# Shaping a minibinder against a YqcC-like domain

The target is a YqcC-like domain-containing protein from Gammaproteobacteria.

Target sequence: MELSQCQARSAELLLEIEAEMRRIGLWAQEAPSAADLASPLPFCCDTLNFAQWLQFVFLPRMKILLEAGAALPSQCGLAPMAEESFRFVEINTVKISALLRQVDDTLTAGAENCSSH

We start from a 67-residue minibinder with three helices.

Starting sequence: SSEEEQFFKLMDEAKEAVAEIRKRIEEDPDSEKARKKLEEIREIYPFGSRQLELAKKILSELRALLQ

In silico complex, binder last:
Amino acid sequence: MELSQCQARSAELLLEIEAEMRRIGLWAQEAPSAADLASPLPFCCDTLNFAQWLQFVFLPRMKILLEAGAALPSQCGLAPMAEESFRFVEINTVKISALLRQVDDTLTAGAENCSSH
Amino acid sequence: SSEEEQFFKLMDEAKEAVAEIRKRIEEDPDSEKARKKLEEIREIYPFGSRQLELAKKILSELRALLQ
């Protein structure tokens, strides 16, 4: 997959992730505090749950990178984090987890094309 | 798995280090260096990752602040 196709696919998936989060009730109305958002730890694991991290950290940062045409991160580990975080929730998370796996796969494919060619 | 257990252990240790650093920042009027370093760590690693090597690097940076 070429880099520009990776960016276009990632942009599509981010929109679908937001739409699905809104549909299943994971999209919060109130943002976490500035201190909670400033966590130096992966996934803000000391201050945020995974849905908060997706909504207030991951999606905004990806949008900035895509709008700037900047290189996208790879090896985010979204799918395993989703599997762990949604383990005991009562809502149906099959679609959101599948979307996050597609993001992981798309970002991995983009990095491999850049480094392995 | 062993790598998964190592990751969670490192993250538990990192949570303790962050909590201690934040406490020192509130108590020390010369805390600006530590605050800037935490922001720098966050900016270098803005996205989550379950990579063990990233977790080790984060913990090392946090512990350096506590020396």

The target's site includes a loop stretch from S39 to D46, a helical surface around F58 and R61, and a second loop around Q75 that leads into a helix bearing P80 and E84. All structures and outcomes here are computed, so treat them as plausible predictions that no experiment has checked. Each mutant is made from the baseline, meaning the best design so far, and compared with it.

## 1. L62R

Binder L62, in helix 3, only grazes target L41. Does L62R give better affinity than the baseline has?

No, predicted affinity is far poorer, and the mutant has no reliable docked position. So marginal a contact hardly explains this. The leucine may help hold the binder's own helices together, a job ill suited to charged arginine.

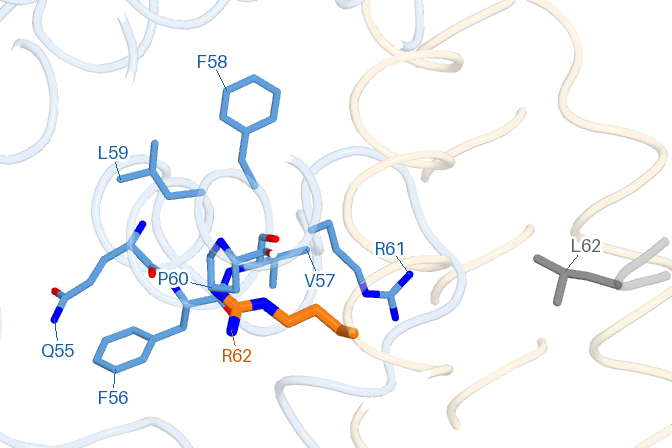
L62R laid onto the earlier pose near target F58 and R61, with the old side chain gray, the new one orange and target residues blue. Here and below, any dashes link polar atoms that lie close in one sampled model; a bond that most other predictions lack is treated as absent in the text.

## 2. K9E

Binder K9, in helix 1, has no lasting contact with the target. Would the K9E mutant bind more weakly than the baseline, or more strongly?

More strongly, by prediction, and K9E joins the baseline. The glutamate makes no lasting contact either, so the interface doesn't explain the gain. The charge reversal might favor the binder's own fold.

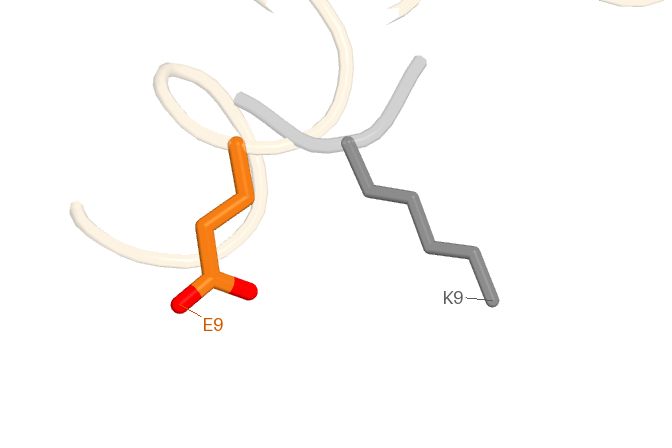
K9E, with no target residue near enough to draw.

## 3. R22E

Binder R22, in helix 1, forms a salt bridge with target D46. Is there any binding benefit from R22E?

None. It is a large predicted liability, and the binder's placement becomes uncertain. Glutamate puts a negative charge near an aspartate, probably turning attraction into repulsion.

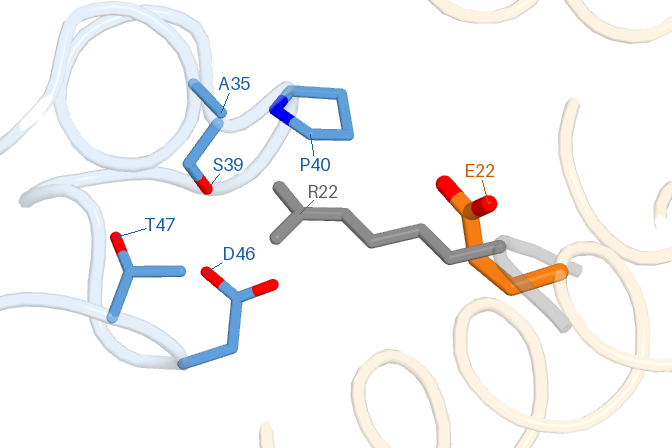
R22E with target S39, P40 and D46.

## 4. R42M

Binder R42, in helix 2, hydrogen-bonds to the backbone of target L37 and lies against A38 and P40, close to the like charge of R61. Does R42M reduce affinity?

Yes, computed affinity falls sharply, and no convincing complex emerges. Methionine removes the charge but cannot donate the hydrogen bond. Arginine's reach and polar tip seem to outweigh any repulsion from R61.

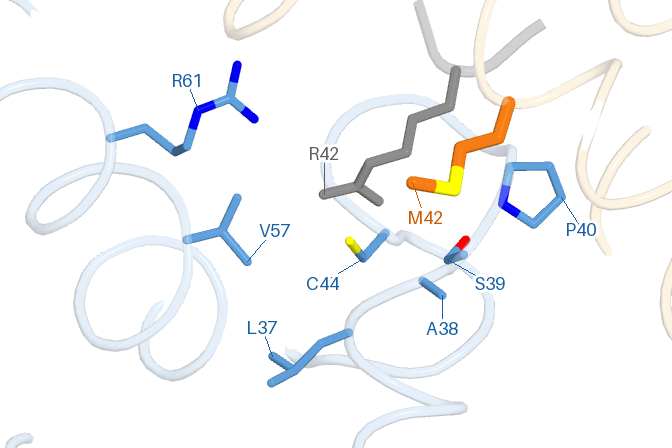
R42M with target L37, A38, P40 and R61.

## 5. F47G

Binder F47, in the loop after helix 2, nestles among target F58, R61, M62, L65, P73 and C76. Does F47G improve on the baseline's affinity?

No, modelled affinity is much poorer, with no dependable binding arrangement. Glycine presumably leaves this largely hydrophobic pocket empty, and may loosen the binder's loop too.

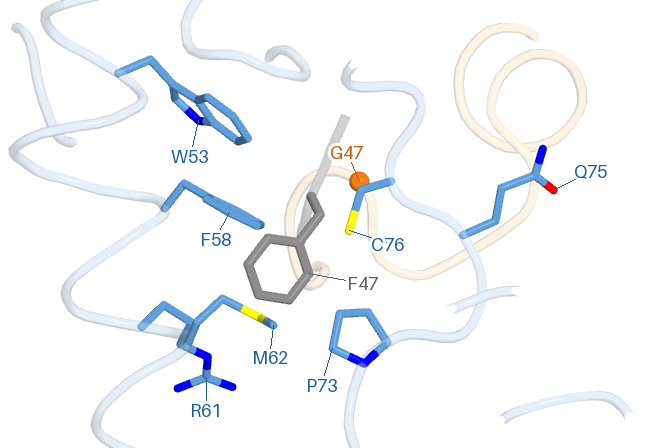
F47G with target F58, R61, M62 and P73.

## 6. M11K

Binder M11, in helix 1, rests on target P42 and C45. Would M11K weaken binding or strengthen it?

It is predicted to weaken it greatly, leaving the docking in doubt. Lysine is about as long as methionine, but its charged end is probably costly to bury against nonpolar partners.

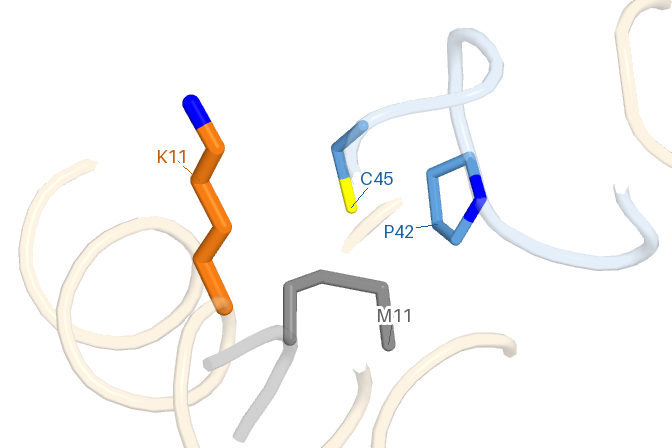
M11K with target P42 and C45.

## 7. P46A

Binder P46, in the loop just before F47, makes a backbone hydrogen bond to target R61. Does binding gain anything from P46A?

Yes, the predicted benefit is large, and P46A is carried forward with K9E. A46 lies against R61. Binder K15 and Y45 gain contact with target L41, while binder I58 loses contact with P42. Removing proline's backbone constraint may let the loop and its neighbors settle more comfortably.

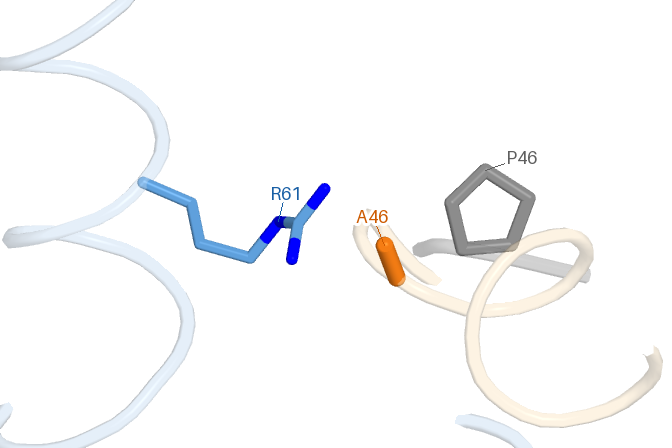
P46A with target R61.

## 8. K15Y

Binder K15, in helix 1, runs along target L41, C45 and D46 and hydrogen-bonds to the backbone of C45. Does K15Y cost affinity?

Yes, expected affinity drops steeply, and the model cannot place the binder with confidence. A rigid aromatic ring probably cannot copy lysine's flexible reach, and it brings no positive charge to D46.

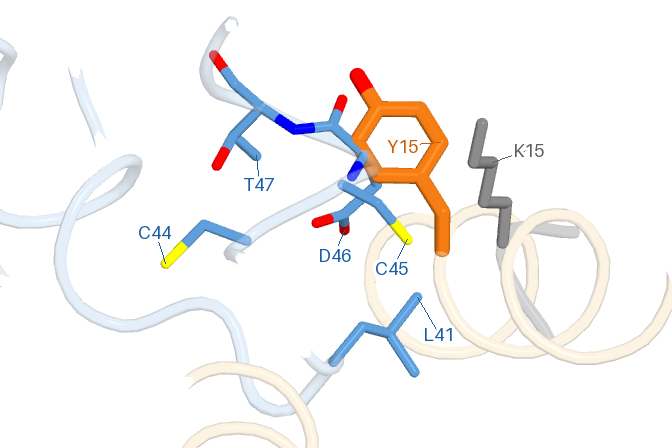
K15Y laid onto the earlier pose, with target L41, C45 and D46.

## 9. Y45P

Binder Y45, at the end of helix 2, covers target L41 and P42. Does Y45P offer better affinity than the baseline?

No, far poorer in the prediction. The proline makes no steady target contact. Binder E4 now meets P80, and F47 meets W53 and C76 but leaves M62. K15 loses its hydrogen bond and A46 its packing with R61. Proline removes the aromatic surface and likely distorts the helix end, shifting the interface.

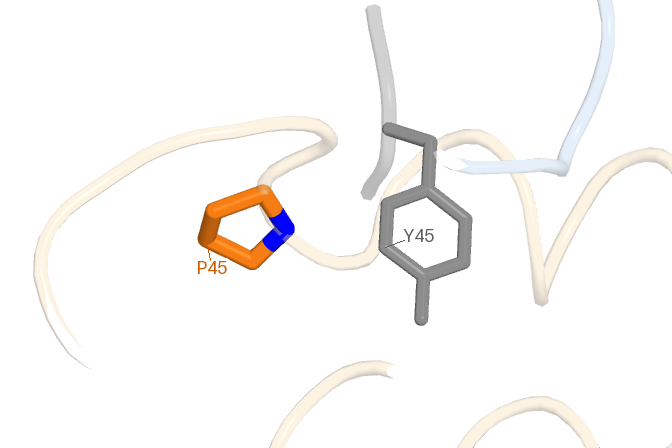
Y45P with the old binder laid onto the new pose and no target residue close enough to draw.

## 10. S49F

Binder S49, in the same loop as F47, lightly brushes target P42, F43 and C76. Would the S49F mutant hold the target more loosely or more tightly?

Much more loosely, the model suggests. Yet F49 lies against P42 and forms a backbone-to-backbone hydrogen bond with C76, and only binder R50's contact with G77 is lost. These contacts don't readily explain the drop, though the ring may crowd the loop.

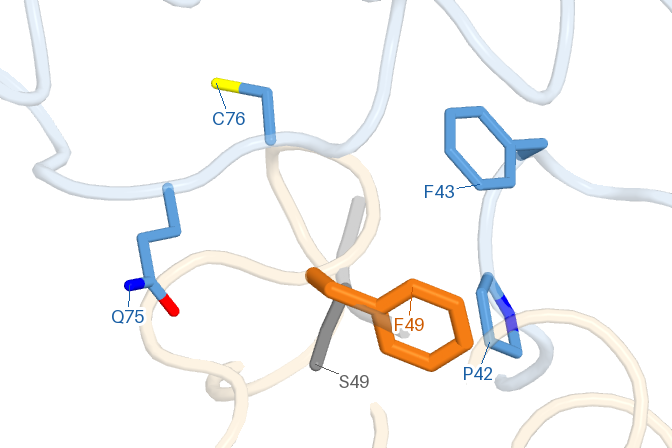
S49F with target P42, F43 and C76.

## 11. R22A

In the present baseline, binder R22 merely skims target A35, A38, S39, P40 and T47. Is there a binding benefit from R22A?

No, there is a heavy predicted penalty. Alanine has no steady target contact, and binder Y45, A46 and R50 lose their packing with L41, R61 and G77, respectively. Since both a neutral and an acidic replacement fare badly, arginine's length or positive charge probably helps seat the binder.

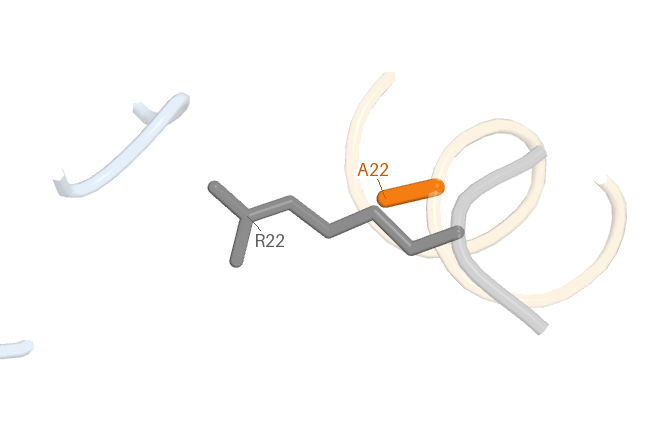
R22A with the old binder laid onto the new pose and no target residue within drawing range.

## 12. F47Q

Binder F47 still sits among target F58, R61, M62, L65 and P73. Does F47Q lower affinity?

Yes, predicted affinity plunges, and no trustworthy pose is found. Glutamine restores some of the bulk that glycine lacked, but it is polar. Together they suggest that the pocket needs a large hydrophobic occupant.

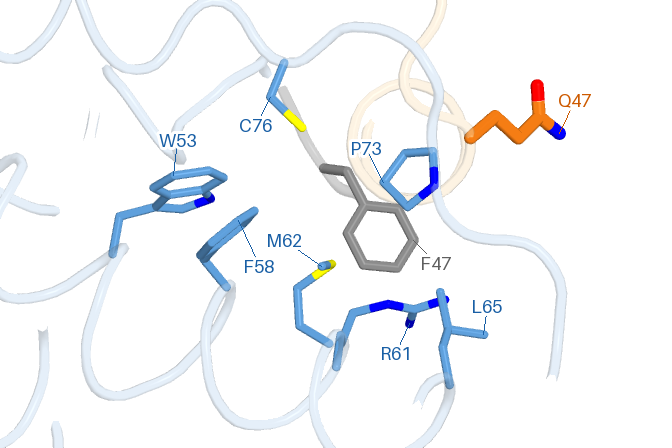
F47Q laid onto the earlier pose, with target F58, M62, L65 and P73.

## 13. Y45I

Consider again binder Y45, lying over target L41 and P42. Does Y45I bring better affinity than the baseline has?

No, computed affinity is far lower. Isoleucine keeps both partners, although binder F8 loses touch with target M81. The contacts explain little here, but a short, branched side chain may be a poor substitute for a broad, flat ring.

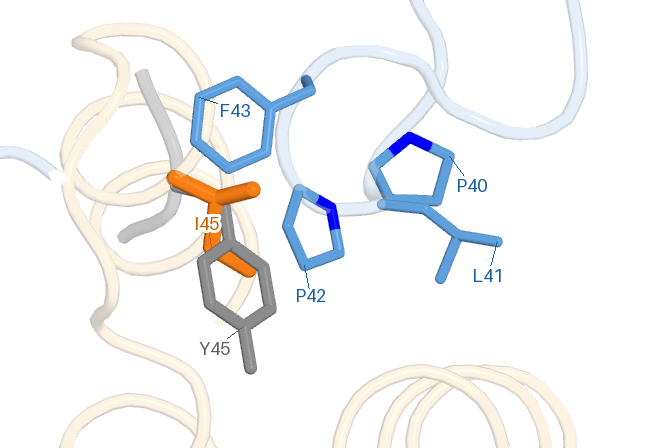
Y45I with target L41 and P42.

## 14. M11F

Binder M11 continues to touch target P42 and C45. Would the M11F mutant be a weaker binder or a stronger one?

Far weaker, by prediction, with no settled place on the target. Phenylalanine is nonpolar but wide and stiff. Taken with M11K, this suggests that the position needs to be both uncharged and slender.

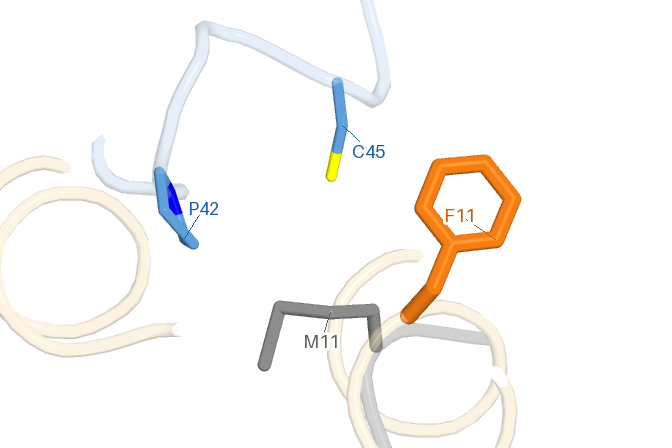
M11F laid onto the earlier pose, with target P42 and C45.

## 15. L38Q

Binder L38, in helix 2, presses against target P40. Is anything gained in binding from L38Q?

No, it is a severe liability in the model, and the docking becomes unreliable. Binder V18 and I41 also met P40 in the starting design, so a polar amide probably disrupts a shared hydrophobic cradle for that ring.

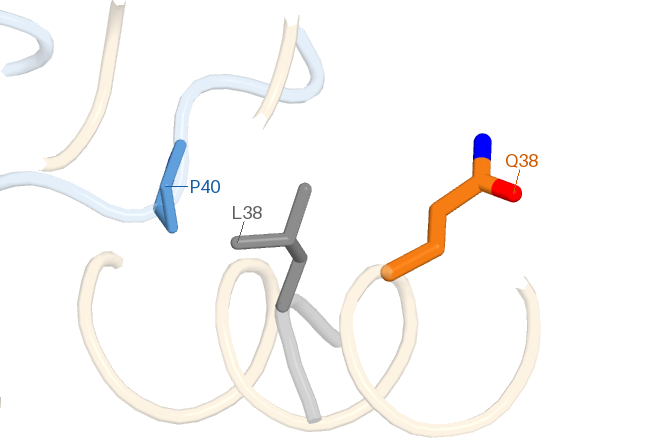
L38Q laid onto the earlier pose, with target P40.

## 16. Y45K

Binder Y45 remains in contact with target L41 and P42. Does Y45K reduce affinity?

Yes, expected affinity falls a long way, and the complex is no longer well defined. Lysine brings charge to a nonpolar patch. Like proline and isoleucine, it also lacks an aromatic ring, which may be the common cause.

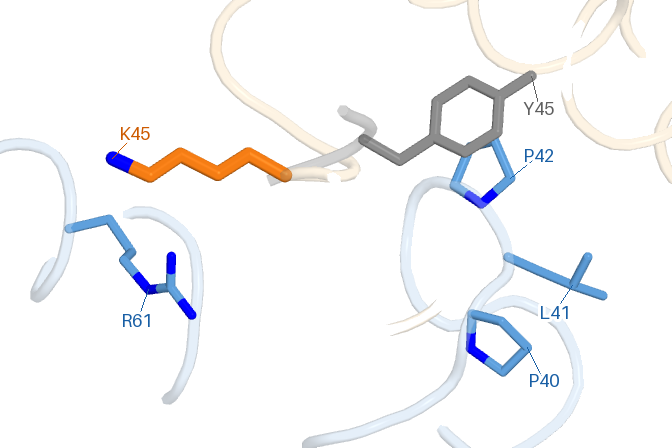
Y45K with target L41, P42 and R61.

## 17. L38K

Binder L38 still has target P40 as its partner. Does L38K raise affinity above the baseline's?

No, predicted affinity is much worse, without a credible bound arrangement. Lysine's hydrocarbon stem apparently cannot make up for its charged tip. As with glutamine, polarity seems unwelcome beside P40.

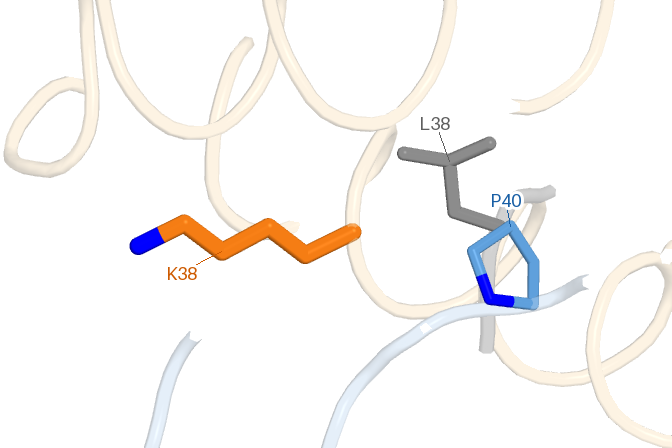
L38K laid onto the earlier pose, with target P40.

## 18. R50N

Binder R50, in the loop before helix 3, leans on target G77 and P80. Would R50N make binding weaker or stronger?

Stronger, the model predicts, and R50N enters the baseline. Asparagine keeps the G77 contact, while binder E4 takes over at P80 and binder M11 loses contact with C45. The shorter, neutral side chain may leave room for helix 1 to approach P80.

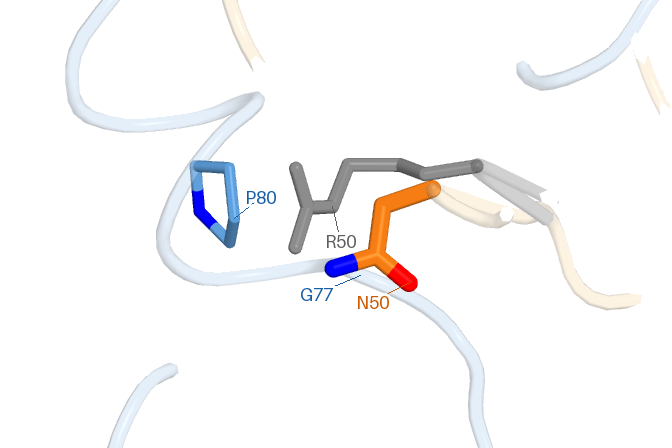
R50N with target G77 and P80.

## 19. K15L

Binder K15 retains its contacts with target L41, C45 and D46, including the hydrogen bond to the C45 backbone. Does K15L offer any binding benefit?

None. The predicted loss is large, and the pose becomes doubtful. Leucine could supply nonpolar contact, but it has no hydrogen-bonding tip and, like tyrosine, no positive charge. Lysine's combination of these features probably matters.

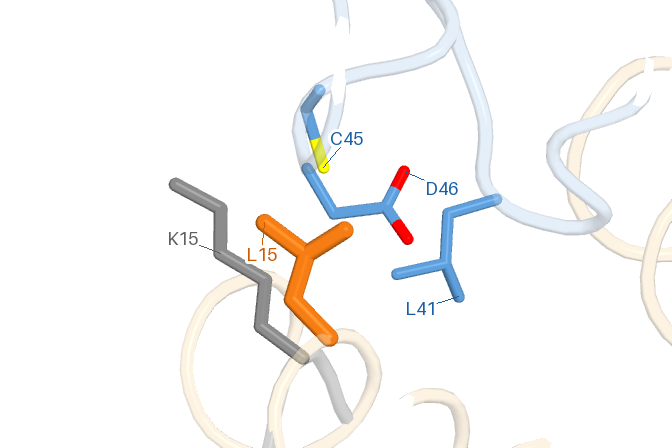
K15L laid onto the earlier pose, with target L41, C45 and D46.

## What this target wants

The best design is K9E+P46A+R50N. It has a confidently modelled interface and is predicted to bind far better than the starting design.

Final sequence: SSEEEQFFELMDEAKEAVAEIRKRIEEDPDSEKARKKLEEIREIYAFGSNQLELAKKILSELRALLQ

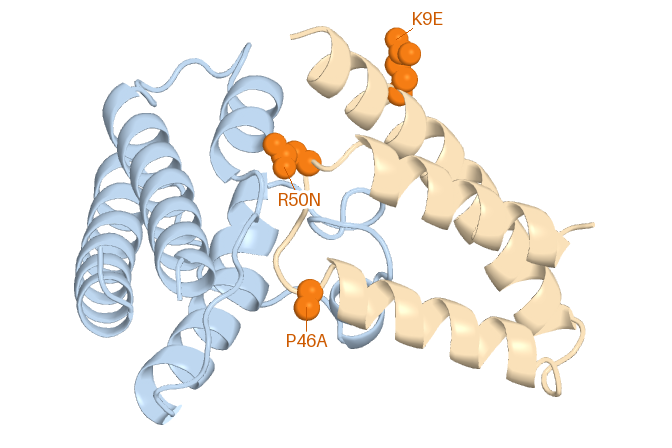
The final complex, with the target pale blue, the binder pale orange and the side chains changed by K9E+P46A+R50N as orange spheres.

The predictions favor a large hydrophobic side chain at binder position 47, where phenylalanine occupies the pocket formed by target F58, R61, M62, L65 and P73. They also favor close nonpolar packing around the target's P40, L41 and P42, with leucine at binder position 38, slender methionine at 11 and aromatic tyrosine at 45. Binder A14, V18 and I41 share this surface, and F8 meets target M81 and E84, though none of these was varied.

Around that core, the predictions favor long, positively charged binder side chains: K15 reaching the target's C45 backbone and D46, R42 beside A38 to P40, and R22, even where its contacts look faint. In the binder's loop they prefer alanine to proline at 46, serine to phenylalanine at 49, and asparagine to arginine at 50. The final loop hydrogen-bonds to target R61 and C76 through the backbones of A46 and S49, and to Q75 through Q51. With little or no target contact, glutamate at binder position 9 and leucine at 62 are also preferred.

The computed results argue against emptying the pocket, putting polar or charged groups on the nonpolar patches, trading away those basic side chains, and adding a bulky ring at binder position 11 or 49.